# Editing a nanobody against the molybdopterin synthase catalytic subunit

The target is the molybdopterin synthase catalytic subunit from a Verrucomicrobiota bacterium.

Target sequence: MNPDELLITDQPIAGAEAAPWPAGGASGAVVVFWGVVRDLEAGAKIAALDYTAFRPMAEHQFRKILAEARERWPLQRVRVVHRLGVVAVGEASLLVRVESAHRAEAFAAAQFVINELKQRLPIWKEAVM

Starting nanobody (both chains are numbered sequentially): QVQLVETGGGLVQAGGSLRLSCAASGSTSSIRFLGWFRQAPGKEREFVATIRLSDDETYYADSVKGRFTISRDNGKNMVYLQMHSLKPEDTAIYYCAALVAGELDDDGLDIYWGQGTQVTVSS

Predicted complex (target, then binder):
Amino acid sequence: MNPDELLITDQPIAGAEAAPWPAGGASGAVVVFWGVVRDLEAGAKIAALDYTAFRPMAEHQFRKILAEARERWPLQRVRVVHRLGVVAVGEASLLVRVESAHRAEAFAAAQFVINELKQRLPIWKEAVM
Amino acid sequence: QVQLVETGGGLVQAGGSLRLSCAASGSTSSIRFLGWFRQAPGKEREFVATIRLSDDETYYADSVKGRFTISRDNGKNMVYLQMHSLKPEDTAIYYCAALVAGELDDDGLDIYWGQGTQVTVSS
């Protein structure tokens, strides 16, 4: 597995993770998704979300999700960065970057990966008031 | 939304065995993982074991591998922790936990905690 495909970090997600453009001519589309902490969780105002993960199981489940995505779509690269710890309102907890030759598979694969991450990875949050 | 009730804790001699049980109720169709954490006096709560409900994939903390087994009843929302070869360092409050999907808003699953059950291993 390419270790660049999932990063779980205690550090803020750098804006540079969304860039640069793909090199080498094979990728014609890049879709970037940022998951950002909002000020409302389950109907209550919050200051932050505190994220925790089982990293080995999260990495294992991500490899399965990635394999499923690559069976469906020809993808050049998939990059996921998830931040752990206290993530304040307005800060990013998640970055998903998908590269493919054409836009249709980039959008479809990004949606699939994001939805599966939210359902299958053992990453959980608790509100900070 | 999800309630968790642990049973099976108690006092046991080193080398002994215990089986913890956890019953989940409420909005259980959205549970993705069930598991066990523990907290020893003066320490942070730590992961013990988890089972993913969709495929029964299990994971264990290194400190319990080979001694503890997590399992569940098919068709029920019961999870078990079978503990063997218990050591005094296993003394802790054991918490059942559920990771739940289906809530709106941000990334990550929601966590629900049981009340905890005390396990004391005497030397």
């Amino acid at each position: 597995m390419n270790p660049d495909e999932l990063l779980i970090t205690d550090q803020p997600i750098a804006g540079a993770e969304a860039a640069p453009w793909p090199a080498g001519g094979a990728s014609g589309a890049v879709v970037v998704f940022w998951g950002v902490v909002r000020d409302l969780e389950a109907g209550a105002k919050i200051a932050a979300l505190d994220y925790t993960a089982f990293r080995p199981m999260a990495e294992h489940q991500f490899r399965k999700i990635l394999a499923e995505a690559r069976e469906r779509w020809p993808l050049q690269r998939v990059r996921v960065v998830h931040r752990l710890g206290v993530v304040a309102v307005g800060e990013a907890s998640l970055l998903v970057r998908v590269e493919s030759a054409h836009r249709a598979e980039a959008f479809a694969a990004a949606q699939f990966v994001i939805n599966e991450l939210k359902q299958r990875l053992p990453i959980w949050k608790e509100a900070v008031m | 939304q999800v309630q968790l009730v642990e049973t099976g804790g108690g006092l046991v001699q080193a080398g002994g065995s215990l089986r913890l049980s956890c019953a989940a109720s409420g909005s259980t169709s959205s549970i993705r993982f069930l598991g066990w954490f523990r907290q020893a006096p003066g320490k942070e709560r730590e992961f013990v074991a988890t089972i993913r409900l969709s495929d029964d994939e299990t994971y264990y903390a290194d400190s319990v591998k080979g001694r503890f087994t997590i399992s569940r009843d098919n068709g029920k929302n019961m999870v078990y922790l079978q503990m063997h070869s218990l050591k005094p360092e296993d003394t802790a409050i054991y918490y059942c936990a559920a990771l739940v999907a289906g809530e709106l808003d941000d990334d990550g699953l929601d966590i629900y905690w049981g009340q905890g059950t005390q396990v004391t291993v005497s030397s």

Every structure and binding effect here is a computed prediction, and none has been measured.

## Round 1: R32Y and E57W

With R32Y in CDR1 and E57W in CDR2, predicted affinity falls. The binder's R32 hydrogen-bonds to target Q119, whereas tyrosine only rests against it. Tryptophan keeps E57's contact with target M57 but gives up hydrogen bonds to H60 and Q61 and a salt bridge to K64. Binder D55 loses its bridge to K64 too. These polar losses are a likely cause, though neither edit is tested alone.

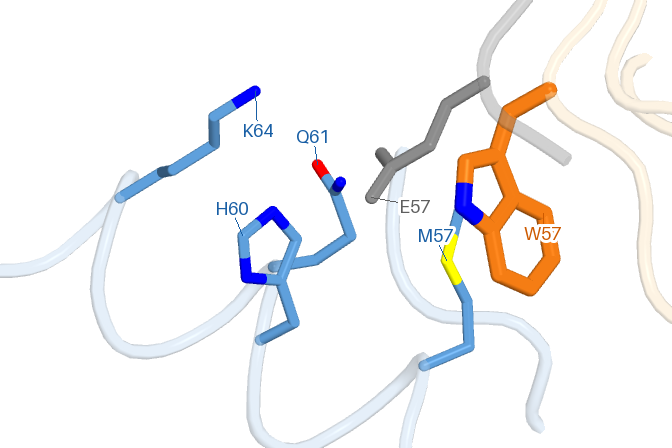
E57W beside target M57, H60, Q61 and K64, with the old side chain gray, the new one orange and target residues blue. Each close-up shows one of several predicted models, with close polar atoms joined by dashes; the description keeps to bonds found in a majority of the models.

## Round 2: E57R and I111T

Pairing E57R with I111T in CDR3 makes computed binding go down sharply. No reliable complex emerges, so the explanation is inference. Arginine would bring positive charge toward target K64, and threonine would offer less hydrophobic surface where I111 meets target W124 and E126. Either could be responsible.

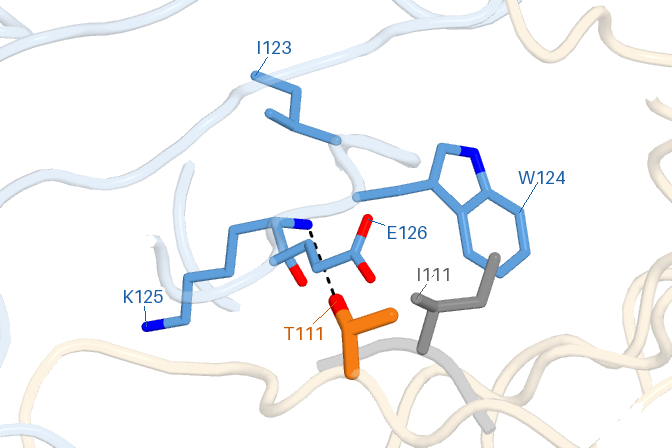
I111T with target I123, W124, K125 and E126.

## Round 3: I111Y

I111Y alone is predicted to bind far worse than the starting design. Again the model cannot place the nanobody with confidence. Isoleucine's compact shape may suit the space beside target W124 and E126 in a way that a long, flat ring does not.

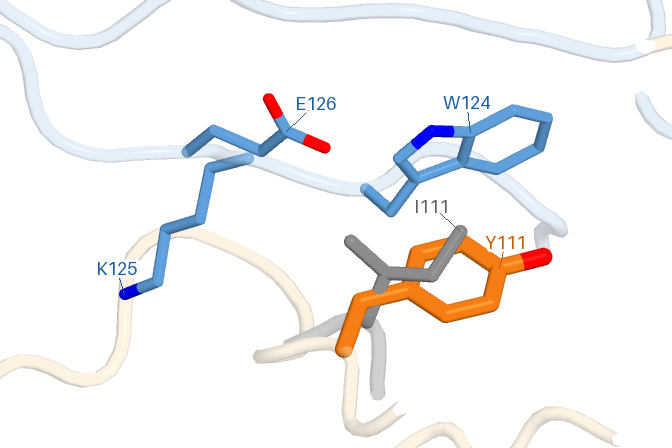
I111Y near target W124, K125 and E126.

## Round 4: L99Y and D107W

Predicted affinity is far lower with the CDR3 edits L99Y and D107W. In the starting design, L99 lies against target P122 and W124, while D107 nestles among target Y51, H82 and L94 and hydrogen-bonds to S93. Large aromatics could crowd either site, but the binding geometry is too uncertain to tell.

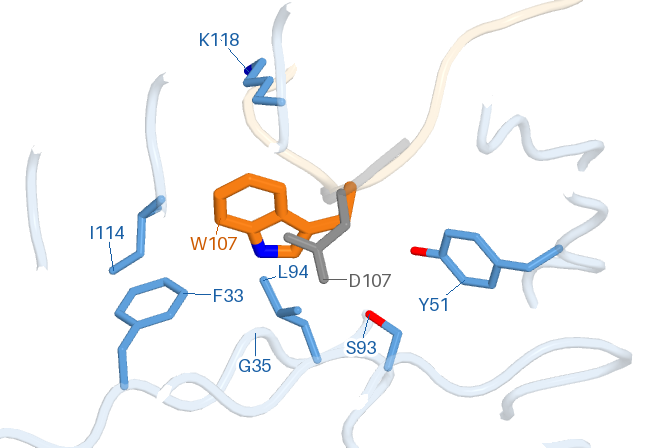
D107W with target F33, G35, Y51, S93, L94, I114 and K118.

## Round 5: R32T and E57H

The nanobody carrying R32T and E57H is predicted to bind worse. Threonine only grazes target Q119, without arginine's hydrogen bond. Histidine makes faint contact with target M57, H60 and Q61, and the salt bridge to K64 is gone. Every design lacking E57 has fared worse, which hints that its carboxylate matters, although each also carries another edit.

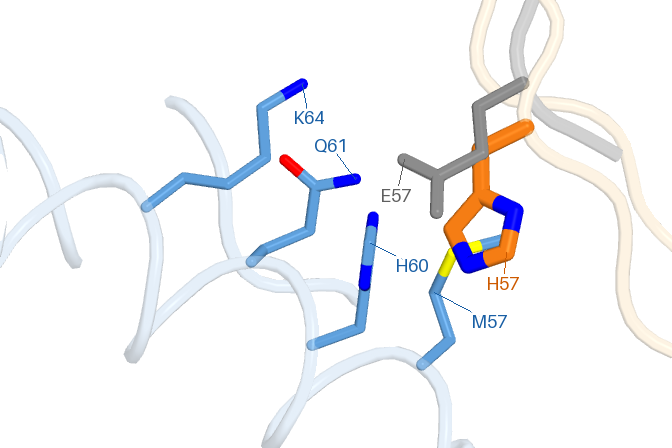
E57H beside target M57, H60, Q61 and K64.

## Round 6: T50L

T50L in CDR2 leaves predicted affinity about the same. Threonine sits against target F54, while leucine instead brushes M57 and P122, and binder E57 loses contact with target M57. The added hydrophobic bulk apparently finds no snug fit, so T50 stays.

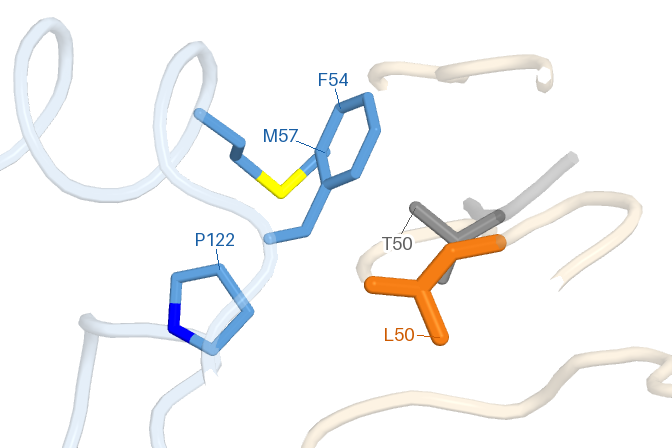
T50L among target F54, M57 and P122.

## Round 7: L109I

Computed binding goes down with L109I in CDR3. The backbone of L109 pairs with the target strand at I123 and K125, and its side chain lies on W124. Isoleucine keeps W124 and K125 and reaches target K118, but drops the I123 bond. Binder D107 also loses target S93 and L94. Branching next to the backbone may shift how the loop sits.

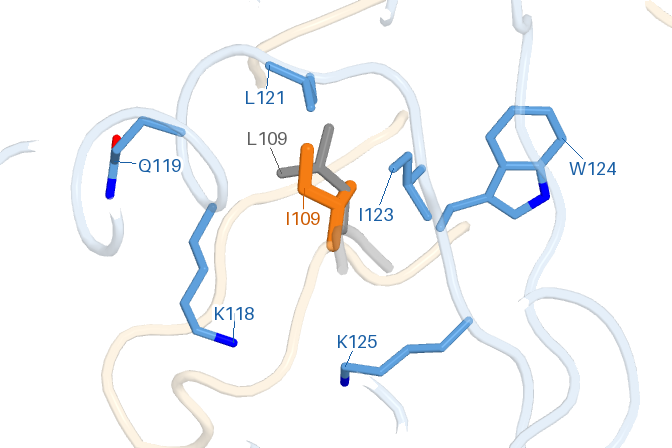
L109I with target K118, Q119, L121, I123, W124 and K125.

## Round 8: R52L

With R52L in CDR2, predicted affinity rises. Arginine hydrogen-bonds to target Q61, but also holds a positive charge close to target R120. Leucine still packs against both residues and carries no charge. Binder D55 picks up a hydrogen bond to Q61, while E57 loses contact with target M57. Relief of repulsion is the likely benefit, and this becomes the best design so far.

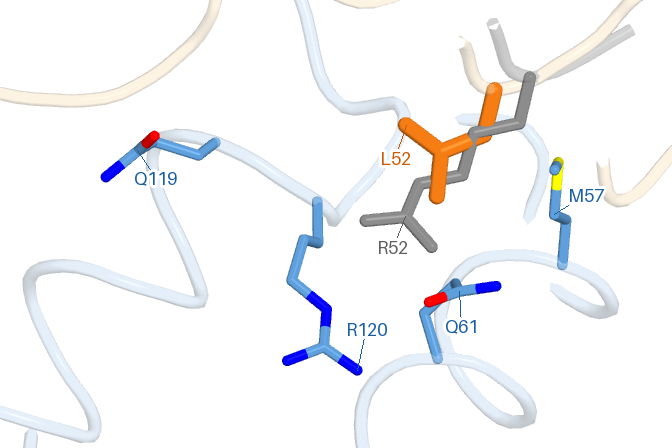
R52L beside target M57, Q61, Q119 and R120.

## Round 9: L104Y

Adding L104Y in CDR3 to the R52L design leaves computed binding essentially level. Leucine only skims target R38, and tyrosine settles against A42 in the same target loop. This contact seems too peripheral to contribute much, and the edit is not kept.

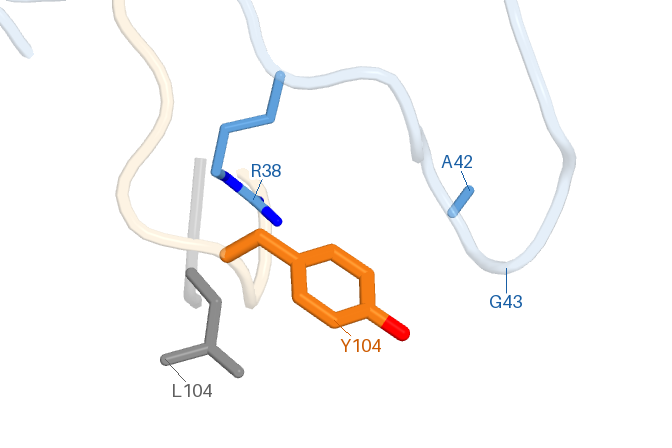
L104Y near target R38, A42 and G43.

## Round 10: F33L and Y59M

F33L in CDR1 with Y59M in CDR2 gives lower predicted affinity than the best design so far. F33 spreads across target M57, R120, L121 and P122, whereas the shorter leucine just skims R120 and P122. Binder framework residue F37 also loses target F54 and W124. Methionine at 59 keeps tyrosine's contacts with target F54, P56 and M57 and adds H60. That makes F33L the likelier culprit, though it is not isolated.

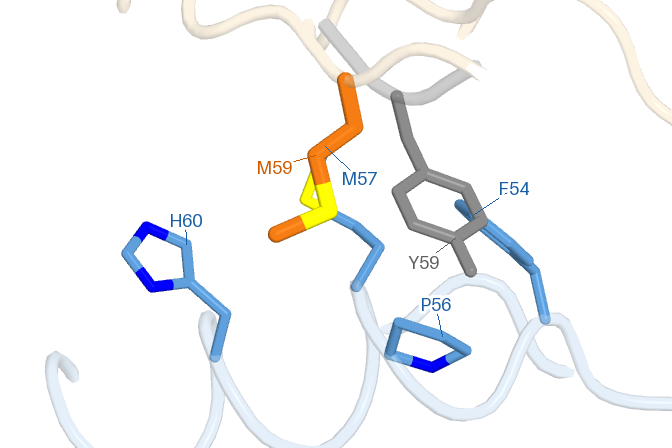
Y59M with target F54, P56, M57 and H60.

## Round 11: G108Y

G108Y in CDR3 is predicted to bind worse. Glycine contributes a backbone hydrogen bond to target K125. Tyrosine replaces it with packing against target Y51, H82, K118, I123 and K125 and a hydrogen bond to H82. However, the nanobody shifts, so binder R32 loses target Q119, and L52 and D55 lose target Q61. Making room for the ring seems to cost more than it returns.

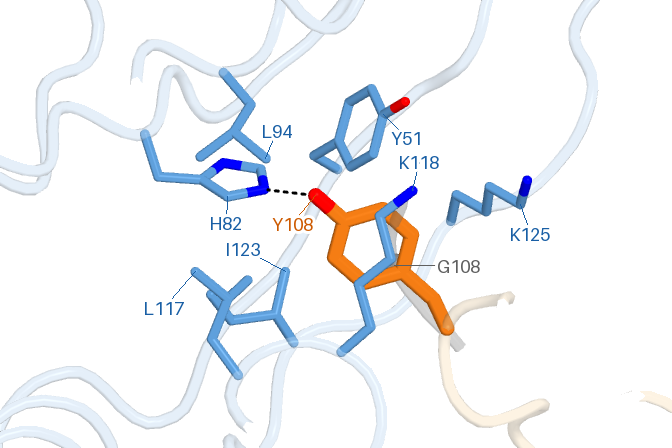
G108Y with target Y51, H82, L94, L117, K118, I123 and K125.

## Round 12: R32T and F33M

Predicted affinity hardly moves with R32T and F33M. Threonine rests on target Q119, as R32 does in the best design so far, and methionine covers the same target residues as F33. Binder Y59 gains hydrogen bonds to target H60 and Q61, while E57 loses its bond to H60, and binder F37 and T50 leave target F54.

Methionine's length may let it do what leucine could not. R32T's tolerance here also points toward E57H as the problem in round 5, although the backgrounds differ. Neither edit is kept.

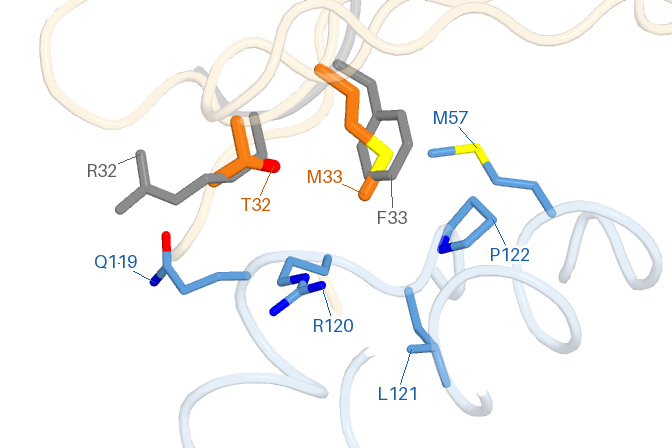
F33M and R32T with target M57, Q119, R120, L121 and P122.

## Round 13: G108V

Predicted affinity falls with G108V. Valine touches target Y51, H82, I123, W124 and K125, but glycine's backbone bond to K125 disappears. Binder D107 loses target S93 and L94, and D55 loses its bond to target Q61. Since both valine and tyrosine add packing and still fare worse, the loop probably depends on glycine's small size or backbone freedom.

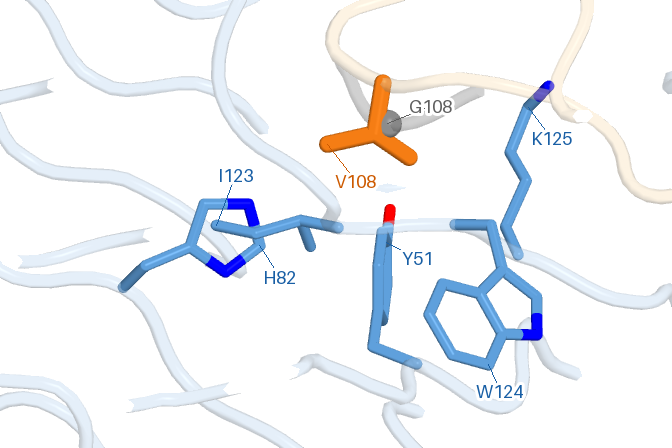
G108V among target Y51, H82, I123, W124 and K125.

## Round 14: L52Y and L104F

Together, L52Y and L104F bring computed binding down. Tyrosine meets target Q61 and R120 just as leucine does, but binder D55 no longer hydrogen-bonds to Q61. Phenylalanine at 104 finds no lasting partner, and binder D107 gains a backbone bond to target K125. The ring at 52 may disturb D55, but these modest changes do not clearly explain the drop.

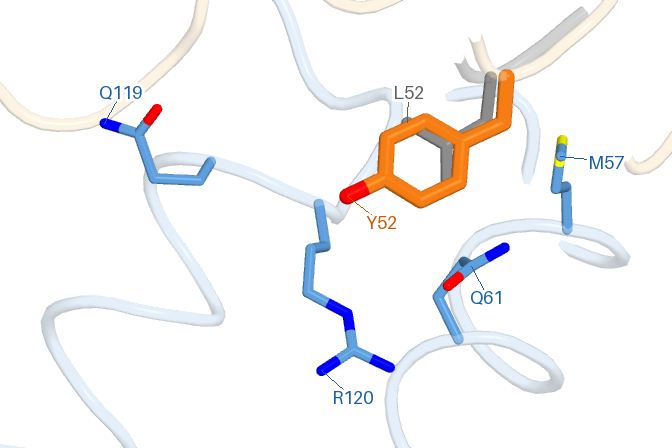
L52Y beside target M57, Q61, Q119 and R120.

## Round 15: D107P and D110Y

The CDR3 pair D107P and D110Y is predicted to bind worse. Proline gives up D107's hydrogen bonds to target Y51, H82 and S93, making only a backbone bond to K125. Tyrosine turns D110's like-charge approach to target E41 into a hydrogen bond, but forfeits the salt bridge to K125, which binder D106 takes up. Farther away, binder F37 and T50 lose target F54. The losses appear to outweigh the gains, and the edits' shares cannot be separated.

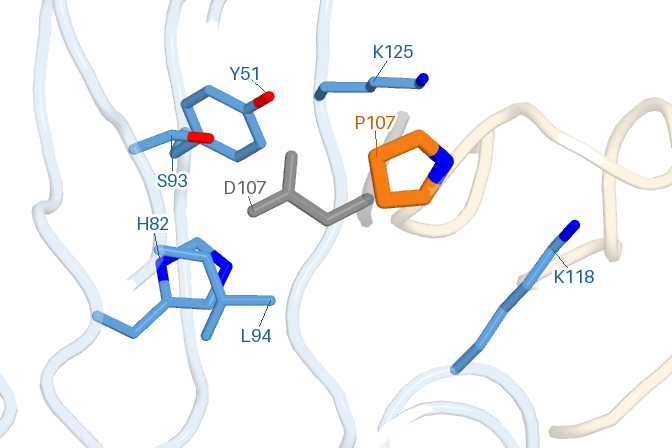
D107P with target Y51, H82, S93, L94, K118 and K125.

## Round 16: A101V and D107N

With A101V and D107N in CDR3, predicted affinity is higher. Alanine has no consistent target contact, and valine lightly touches target K118 and Q119. N107 bonds to target Y51 through its backbone and lies against L49 and K125, leaving behind D107's contacts with H82, S93 and L94. Elsewhere, binder E57 loses a bond to target Q61, D106 its salt bridge to R38, and L109 its backbone bond to I123.

The contacts do not account for the gain. Removing a negative charge from an acidic loop near target E41 may help, but neither edit can be credited alone. Both are kept.

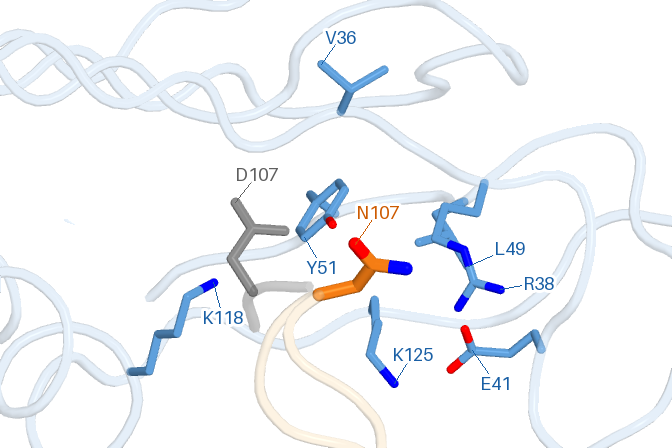
D107N with target V36, R38, E41, L49, Y51, K118 and K125.

## The final design

The best design overall carries R52L, A101V and D107N, and is predicted to bind far better than the start, with a confidently modelled interface.

Final sequence: QVQLVETGGGLVQAGGSLRLSCAASGSTSSIRFLGWFRQAPGKEREFVATILLSDDETYYADSVKGRFTISRDNGKNMVYLQMHSLKPEDTAIYYCAALVVGELDDNGLDIYWGQGTQVTVSS

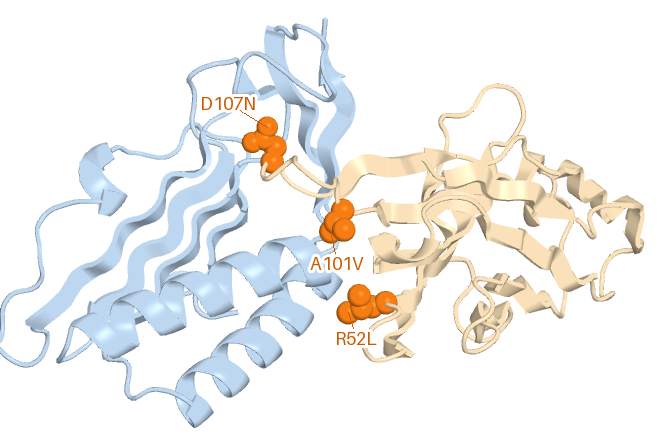
The final complex, with the target pale blue, the binder pale orange and side chains that differ from the start as orange spheres.

## What this target wants from a binder

The predictions favor hydrophobic cover for target F54, M57, P122 and W124, supplied by binder F33, F37, F47, Y59, L99, L109 and I111. Position 33 seems to need reach, as phenylalanine or methionine provides. Isoleucine at 109 and tyrosine at 111 both lower predicted affinity.

Along the target helix bearing H60, Q61 and K64, the predictions favor keeping acidic D55 and E57 on the binder. At position 52, facing target R120, they prefer neutral leucine to a positive charge.

CDR3 does best with glycine at 108, the L109 backbone paired with target K125, and D110 forming a salt bridge to that lysine. Asparagine at 107 is favored in combination with valine at 101, while designs with tryptophan or proline at 107 fare worse. Above all, the predictions argue against adding bulk where this loop meets the target strand, since extra contacts there come at the expense of existing ones.